Tuning a minibinder against Cmr5

A surface that mixes greasy side chains with positive charges asks two things of a binder: cover the nonpolar patch closely, and give the neighbouring charges either partners or room to stay in water. This site on the CRISPR type III-B/RAMP module-associated protein Cmr5, from Chloroflexota, is such a surface. Its helices present methionines, alanines, threonines and a phenylalanine, along with lysines and an arginine.

Target sequence: MATIRQTLEQERASSAWRDIETVTNDQQQKKYGTLARKLPTMIQMNGLGTTLAFLMAKGKSKSDDGHTLIFNHLSKWVLSKIEPAGKYKDLMVLVRNVETDVYRRATTEAIEYGIWLKRYVEAKDWGSADGDDSP

Starting binder, 86 residues: SEDEEEISEELFSLLIKFIGYFAIIVFAYKFGDDDLFDDDDFDLMIELGDQIIEKSGGDEDIRKFVDIILEEFEKIFKIIKKRKSS

In silico complex, binder last:
């Protein structure tokens, strides 16, 4: 009855944890953590495409950069759920080429996955929270 | 047609990155998320702007657009830097 929803949420959690474990450089953990704390809100307020564009631009395709890592982590997960046939090389290609219904599904999945990334970086105390003096 | 798409694709990709960068700094400014940006970001934004102008063949309207966005980006960037240093 709720087993399929439980399995998907468990898969998100497990995959996000494995993604977090790949970020081993202290400086990149700080960048990744700052990004992940804001990632769900960034997607909600600016859209998936805009958020991905920012990550790509700032990461400059450097494989060990926190912006590139979080882009790759989102891409791997969301593509695996939305386009399992492997039609698109990354999530940015998908969002530029799909119809609105698929784009909305991808956005929802990216937000849900981003929530797990945020939870884990908060638990590990990576990066900076909003201004530190949050009321 | 294919050649036009390839030229447009490369320039379009750069424009998407440039606009995304600007949208996120506006977001950071409005929400106080200053730690999303560091000292290198303005140089990276200039670099993107230069690439856009080059790939456009020096198109005058694109150059004006890039200059306007860079000017606004710089204003916000300076505000964010001061807020981080406080």
């Amino acid at each position: 009855m709720a087993t399929i929803r439980q399995t998907l949420e468990q898969e998100r959690a497990s995959s996000a944890w494995r993604d977090i474990e790949t970020v081993t450089n202290d400086q990149q953990q700080k960048k990744y953590g700052t990004l992940a704390r804001k990632l769900p809100t960034m997607i909600q307020m600016n859209g998936l495409g805009t958020t991905l564009a920012f990550l790509m631009a700032k990461g400059k395709s450097k494989s060990d950069d926190g912006h590139t890592l979080i882009f790759n982590h989102l891409s791997k997960w969301v593509l695996s759920k939305i386009e399992p046939a492997g039609k698109y090389k990354d999530l940015m290609v998908l969002v530029r080429n799909v119809e609105t219904d698929v784009y909305r599904r991808a956005t929802t999945e990216a937000i849900e996955y981003g929530i797990w990334l945020k939870r884990y970086v908060e638990a590990k105390d990576w990066g900076s929270a909003d201004g530190d003096d949050s009321p | 047609s294919e050649d036009e798409e390839e030229i447009s694709e490369e320039l379009f990709s750069l424009l998407i990155k440039f606009i995304g960068y600007f949208a996120i700094i506006v977001f950071a400014y409005k929400f106080g998320d200053d730690d999303l940006f560091d000292d290198d970001d303005f140089d990276l934004m200039i670099e993107l702007g230069d690439q856009i102008i080059e790939k456009s063949g020096g198109d005058e309207d694109i150059r004006k657009f890039v200059d306007i966005i860079l000017e606004e980006f710089e204003k916000i960037f300076k505000i964010i830097k001061k807020r981080k240093s406080s």

All structures and binding effects described here come from computer prediction, and none from laboratory measurement.

In the starting design, the binder's first helix lies across target M42, M45, F54 and A57, and reaches target R96 near its beginning. The following loop and second helix bring binder D33, D41 and E47 into salt bridges with target K38, K58 and K60, respectively. Each mutant is made from the running best, which is initially this design.

1. It would seem that G20A leaves predicted affinity for the target higher. Binder G20, in the first helix, only grazes target T50, A53 and F54, whereas alanine rests against all three. The added methyl group probably fills a small gap, and alanine also favors a helix more than glycine does. This mutant becomes the running best.

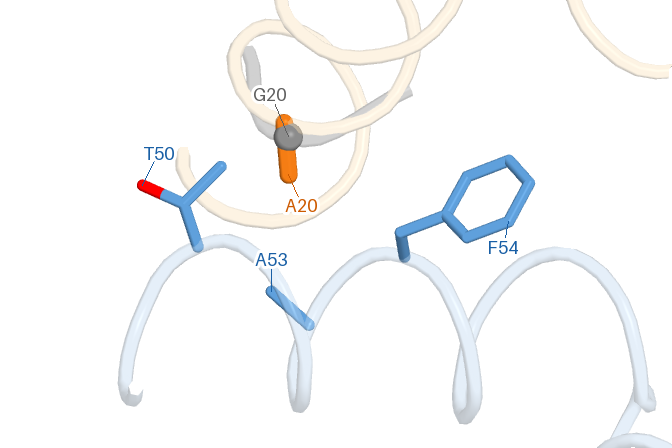
G20A, with the old binder residue in gray, the new one in orange, and target T50, A53 and F54 in blue. Each close-up shows one of several predicted models, with close polar atoms joined by dashes; the text goes by what most predictions agree on, which may be fewer bonds.

2. With A23F, the modelled interface is likely worse than that of the running best. Binder A23, about a helical turn further on, lightly touches target N46 and T50. Phenylalanine sits more firmly against T50 but no longer reaches N46. A rigid, wholly nonpolar ring may be a poor match for these polar neighbours, and the substitution is dropped.

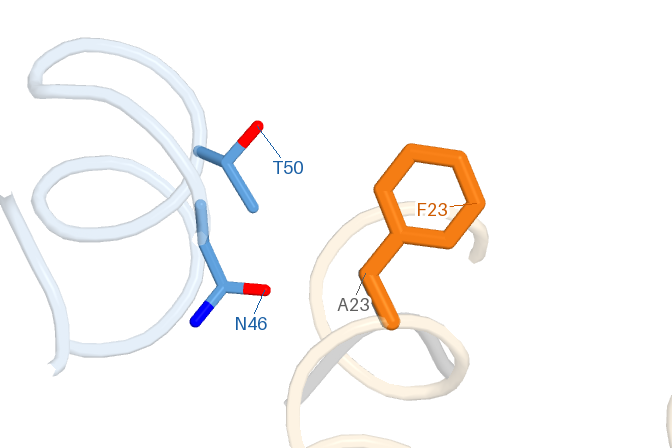
Binder substitution A23F beside target N46 and T50.

3. The mutant combining A23G and I24V is predicted to leave the binder far less able to bind the target. In the first helix, glycine keeps only a faint contact with target N46. Valine holds on to target M42 and F54 but gives up isoleucine's contacts with target N46 and T50, and binder A20 also loses its packing against target F54. Thinner packing and a more flexible helix could both contribute, but this mutant cannot apportion the blame. Neither substitution is kept.

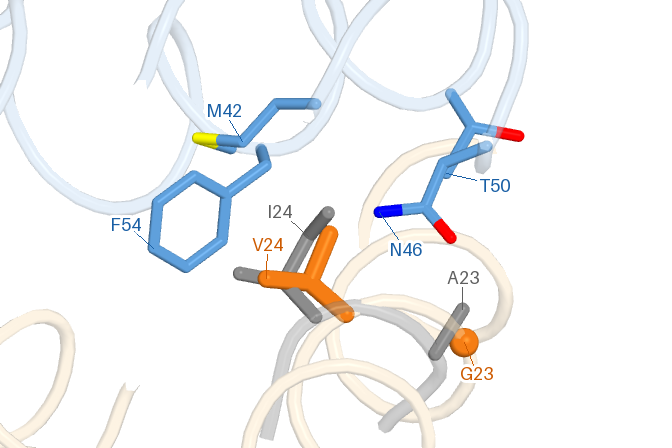
Binder substitutions A23G and I24V with target M42, N46, T50 and F54.

4. Consider D41N. Relative to the running best, computed affinity is sharply lowered. Binder D41, in the second helix, lies against target K58 and forms a salt bridge with it. With asparagine, the binder cannot be placed reliably on the target, so there are no new contacts to interpret. Asparagine has nearly the same size as aspartate but no charge, which suggests that the charge pairing is what matters. D41 stays.

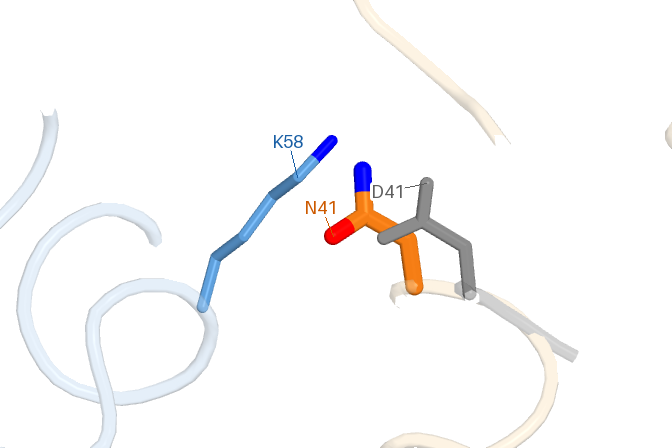
D41N, overlaid on the earlier design's pose, beside target K58.

5. A20L appears to leave predicted affinity much lower. Binder A20 fits against target T50, A53 and F54, while the leucine mutant yields no dependable bound arrangement. The likely explanation is that this space holds a methyl group but not a branched, four-carbon side chain. A gain from adding a little bulk does not imply a gain from adding more, and A20 is retained.

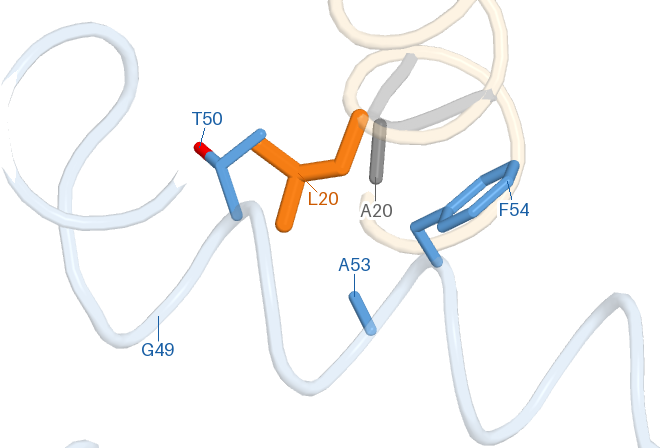
A20L, overlaid on the earlier design's pose, with target G49, T50, A53 and F54.

6. For L44F, the predicted interface is likely far worse than that of the running best. Binder L44, in the second helix, leans on target K60. Phenylalanine keeps that contact and adds target A57, and binder D38 gains a salt bridge to target K58. However, binder I24 loses target T50, and binder L36 loses both its packing against target L35 and its backbone hydrogen bond to target K58. The larger ring may shift the binder enough to cost more elsewhere than it gains locally. L44 stays.

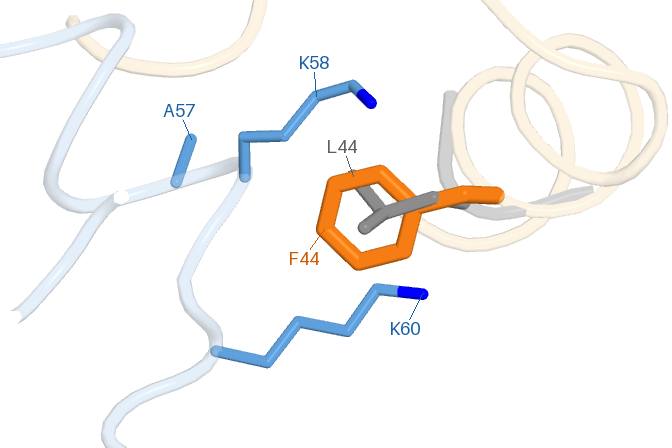
Binder substitution L44F with target A57, K58 and K60.

7. Together, F12L and I24V are expected to leave the binder much less able to bind the target. Binder F12, early in the first helix, lies against target R96, which leucine hardly reaches. Valine again loses target N46 and T50. Aromatic rings can interact favorably with arginine's flat, charged group, so losing the ring is a plausible cost, though the pair does not isolate it. Both substitutions are discarded.

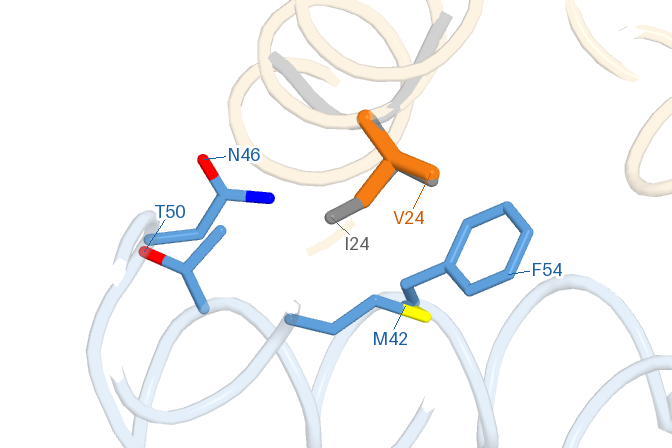
I24V, from the mutant that also carries F12L, with target M42, N46, T50 and F54.

8. Consider A23K with F27W. Relative to the running best, predicted affinity is raised. Lysine settles against target T50, which alanine only brushes. Further along the first helix, tryptophan covers the same target residues as phenylalanine: T41, M42, M45 and N46. Binder D41 loses its packing against target K58. The broader indole ring may cover this partly polar patch better, and lysine offers a flexible stem whose charged tip can stay in water, but neither can be credited alone. Both enter the running best.

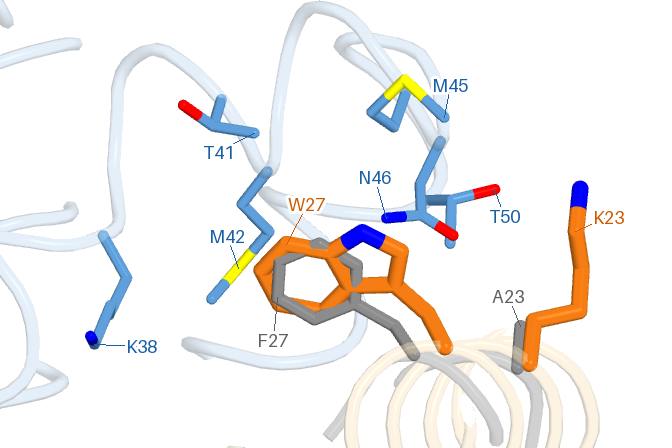
Binder substitutions A23K and F27W with target K38, T41, M42, M45, N46 and T50.

9. It would seem that K17Y with K23R leaves computed affinity far lower. In the first helix, tyrosine keeps the contacts of binder K17 with target M56 and A57 and adds target A53. Arginine meets target T50, as lysine does. Between the two, binder A20 loses its packing against target F54, hinting that a bulkier neighbour disturbs its close fit. Which substitution is responsible is unclear, and both lysines stay.

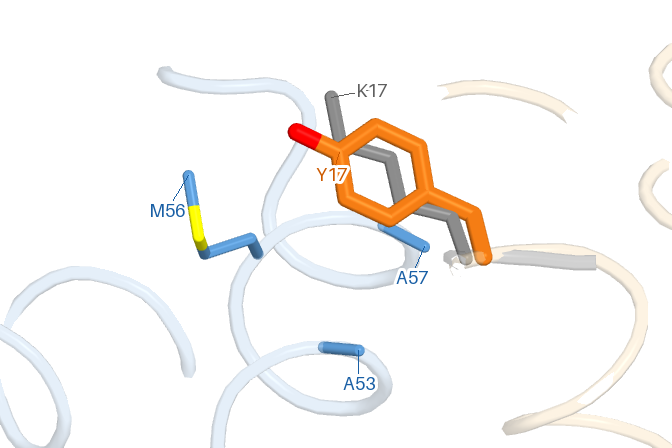
K17Y, from the mutant that also carries K23R, with target A53, M56 and A57.

10. With Y21L and D59N, the modelled interface is likely about as good as that of the running best. Binder Y21, in the first helix, contacts target F54, A57 and K58, and leucine keeps F54 and K58. Binder position 59 lies in a loop and makes no lasting target contact in either form. Binder D41 regains its packing against target K58, while binder F37 loses target F54 and binder E47 loses its salt bridge to target K60. These changes may roughly cancel, and the running best is unchanged.

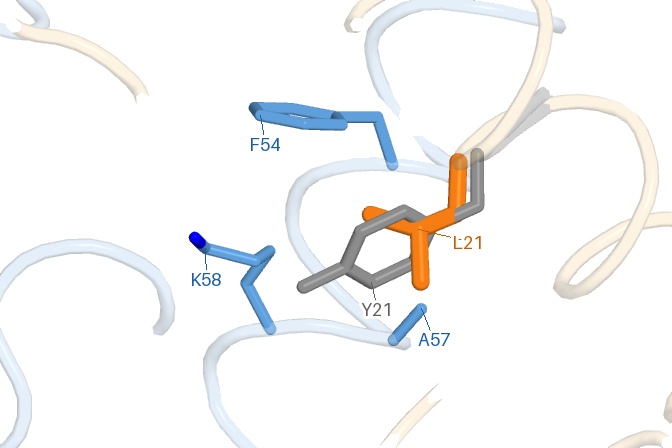
Y21L, from the mutant that also carries D59N, with target F54, A57 and K58.

11. The mutant pairing Y21L with D33E is predicted to leave the binder better able to bind the target. Here leucine keeps all of tyrosine's partners, target F54, A57 and K58. In the binder's loop, glutamate preserves aspartate's packing and salt bridge with target K38. Binder I16 gains contact with target M92, and binder D41 with target K58, while binder L36 loses target L35 and binder E47 loses its bridge to target K60. Comparison with the previous mutant suggests that glutamate's longer reach helps, although neither substitution is tested alone. Both are carried forward.

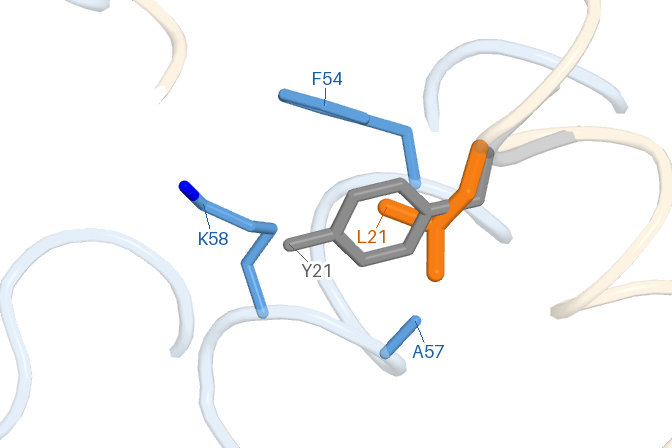
Y21L, from the mutant that also carries D33E, with target F54, A57 and K58.

12. Consider S13M. Relative to the running best, expected affinity is neither clearly raised nor clearly lowered. Binder S13, in the first helix, has no consistent target contact, whereas methionine reaches target M56 and R96. The new contacts bring no evident benefit, perhaps because holding a flexible side chain in place has a cost of its own. S13 stays.

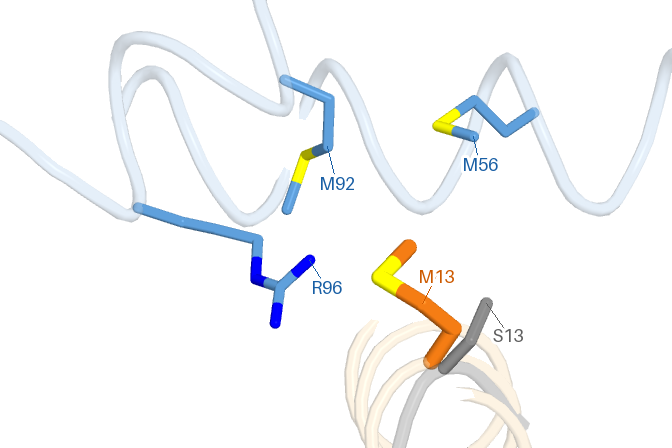
Binder substitution S13M with target M56, M92 and R96.

13. A20P seems to leave modelled affinity far lower. Proline keeps alanine's contacts with target T50 and A53 but loses target F54, and the salt bridge from binder E9 to target R96 disappears. Proline lacks the backbone amide hydrogen that a helix uses for bonding, so a distorted first helix could explain both the local and the distant loss. The substitution is rejected.

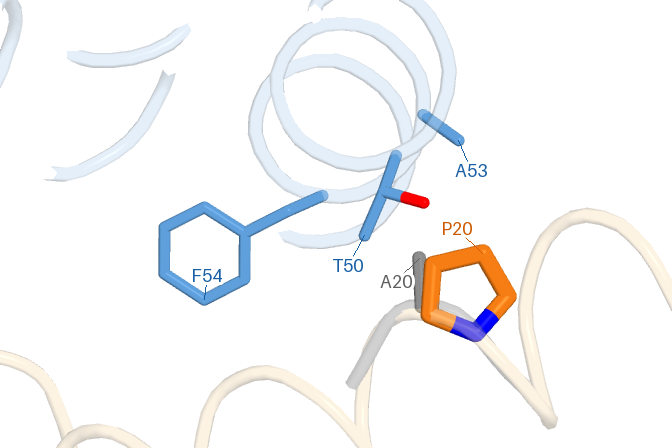
Binder substitution A20P with target T50, A53 and F54.

14. For I16L, the predicted interface is likely on a par with that of the running best. Binder I16, in the first helix, rests against target M92. Leucine trades this for glancing contacts with target A53, M92 and R96. The two side chains are alike in size and greasiness, and their different branching seems to matter little here. I16 is kept.

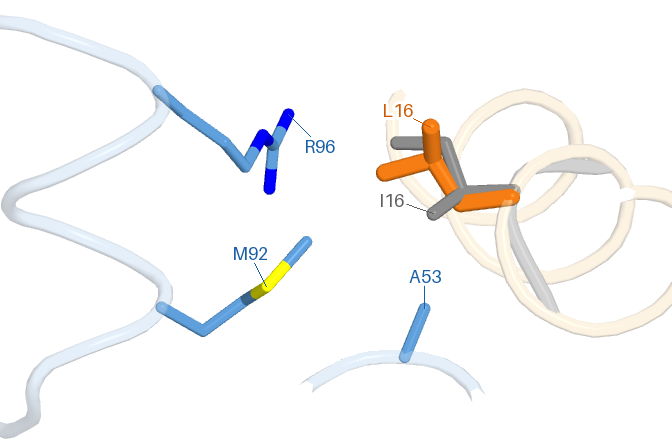
Binder substitution I16L with target A53, M92 and R96.

15. The mutant with F12Y and I16W is expected to leave the binder about as able to bind the target as before. Tyrosine only skims target R96, where phenylalanine lies against it. Tryptophan spreads beyond isoleucine's contact with target M92 to target G49, A53 and R96. A gain at one position may offset a loss at the other, or both may be nearly neutral. Neither is adopted.

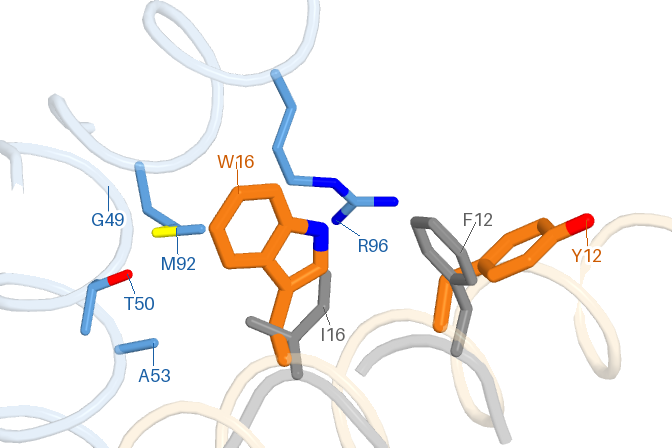
Binder substitutions F12Y and I16W with target G49, T50, A53, M92 and R96.

16. Consider I24V alone. Relative to the running best, predicted affinity is essentially unchanged. Binder I24 touches target M42, N46, T50 and F54, and valine keeps only F54, so the contacts do not explain this tolerance. The result points toward A23G and F12L as the costly changes in mutants 3 and 7, with the caution that the binder has since acquired other substitutions that may cushion valine. I24 stays.

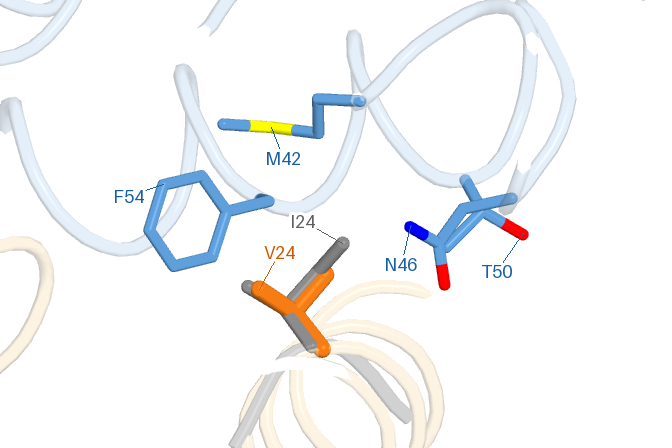
Binder substitution I24V with target M42, N46, T50 and F54.

The best design overall is mutant 11, which carries G20A, Y21L, A23K, F27W and D33E. It is predicted to bind far better than the starting design, and its interface is modelled with confidence.

Final sequence: SEDEEEISEELFSLLIKFIALFKIIVWAYKFGEDDLFDDDDFDLMIELGDQIIEKSGGDEDIRKFVDIILEEFEKIFKIIKKRKSS

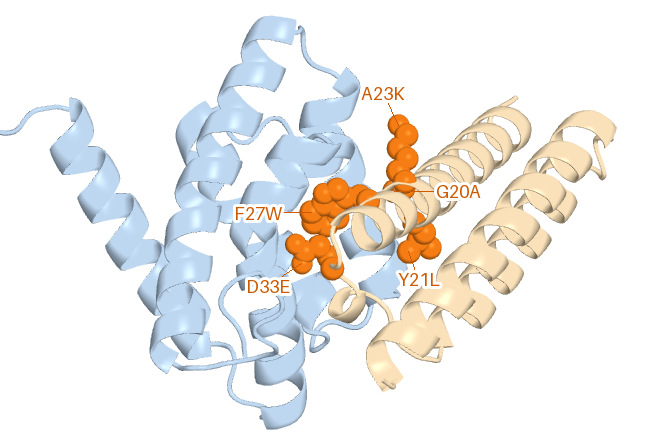
The whole final complex, with the target in pale blue, the binder in pale orange, and the side chains that differ from the start as orange spheres.

The predictions favor a binder whose first helix fits closely over the target's mostly nonpolar patch. Binder position 20, facing target T50, A53 and F54, prefers alanine to glycine and strongly disfavors leucine or proline. Around it, nonpolar binder L21, I24 and F37 cover target F54, while binder W27, F31 and L36 share the surface around target M42 and M45. Tryptophan at 27 and lysine at 23 are favored as a pair, as are leucine at 21 and glutamate at 33.

The target's positive charges are best met by acids: binder E9 for target R96, binder E33 for target K38 and, with the most direct evidence, binder D41 for target K58. A ring at binder position 12 also seems worth keeping beside target R96, whereas extra contacts from binder positions 13 and 16 bring no clear predicted gain. The predictions argue against neutralizing D41, placing phenylalanine at 23 or 44, combining K17Y with K23R, and probably against putting helix-weakening residues in the middle of the first helix.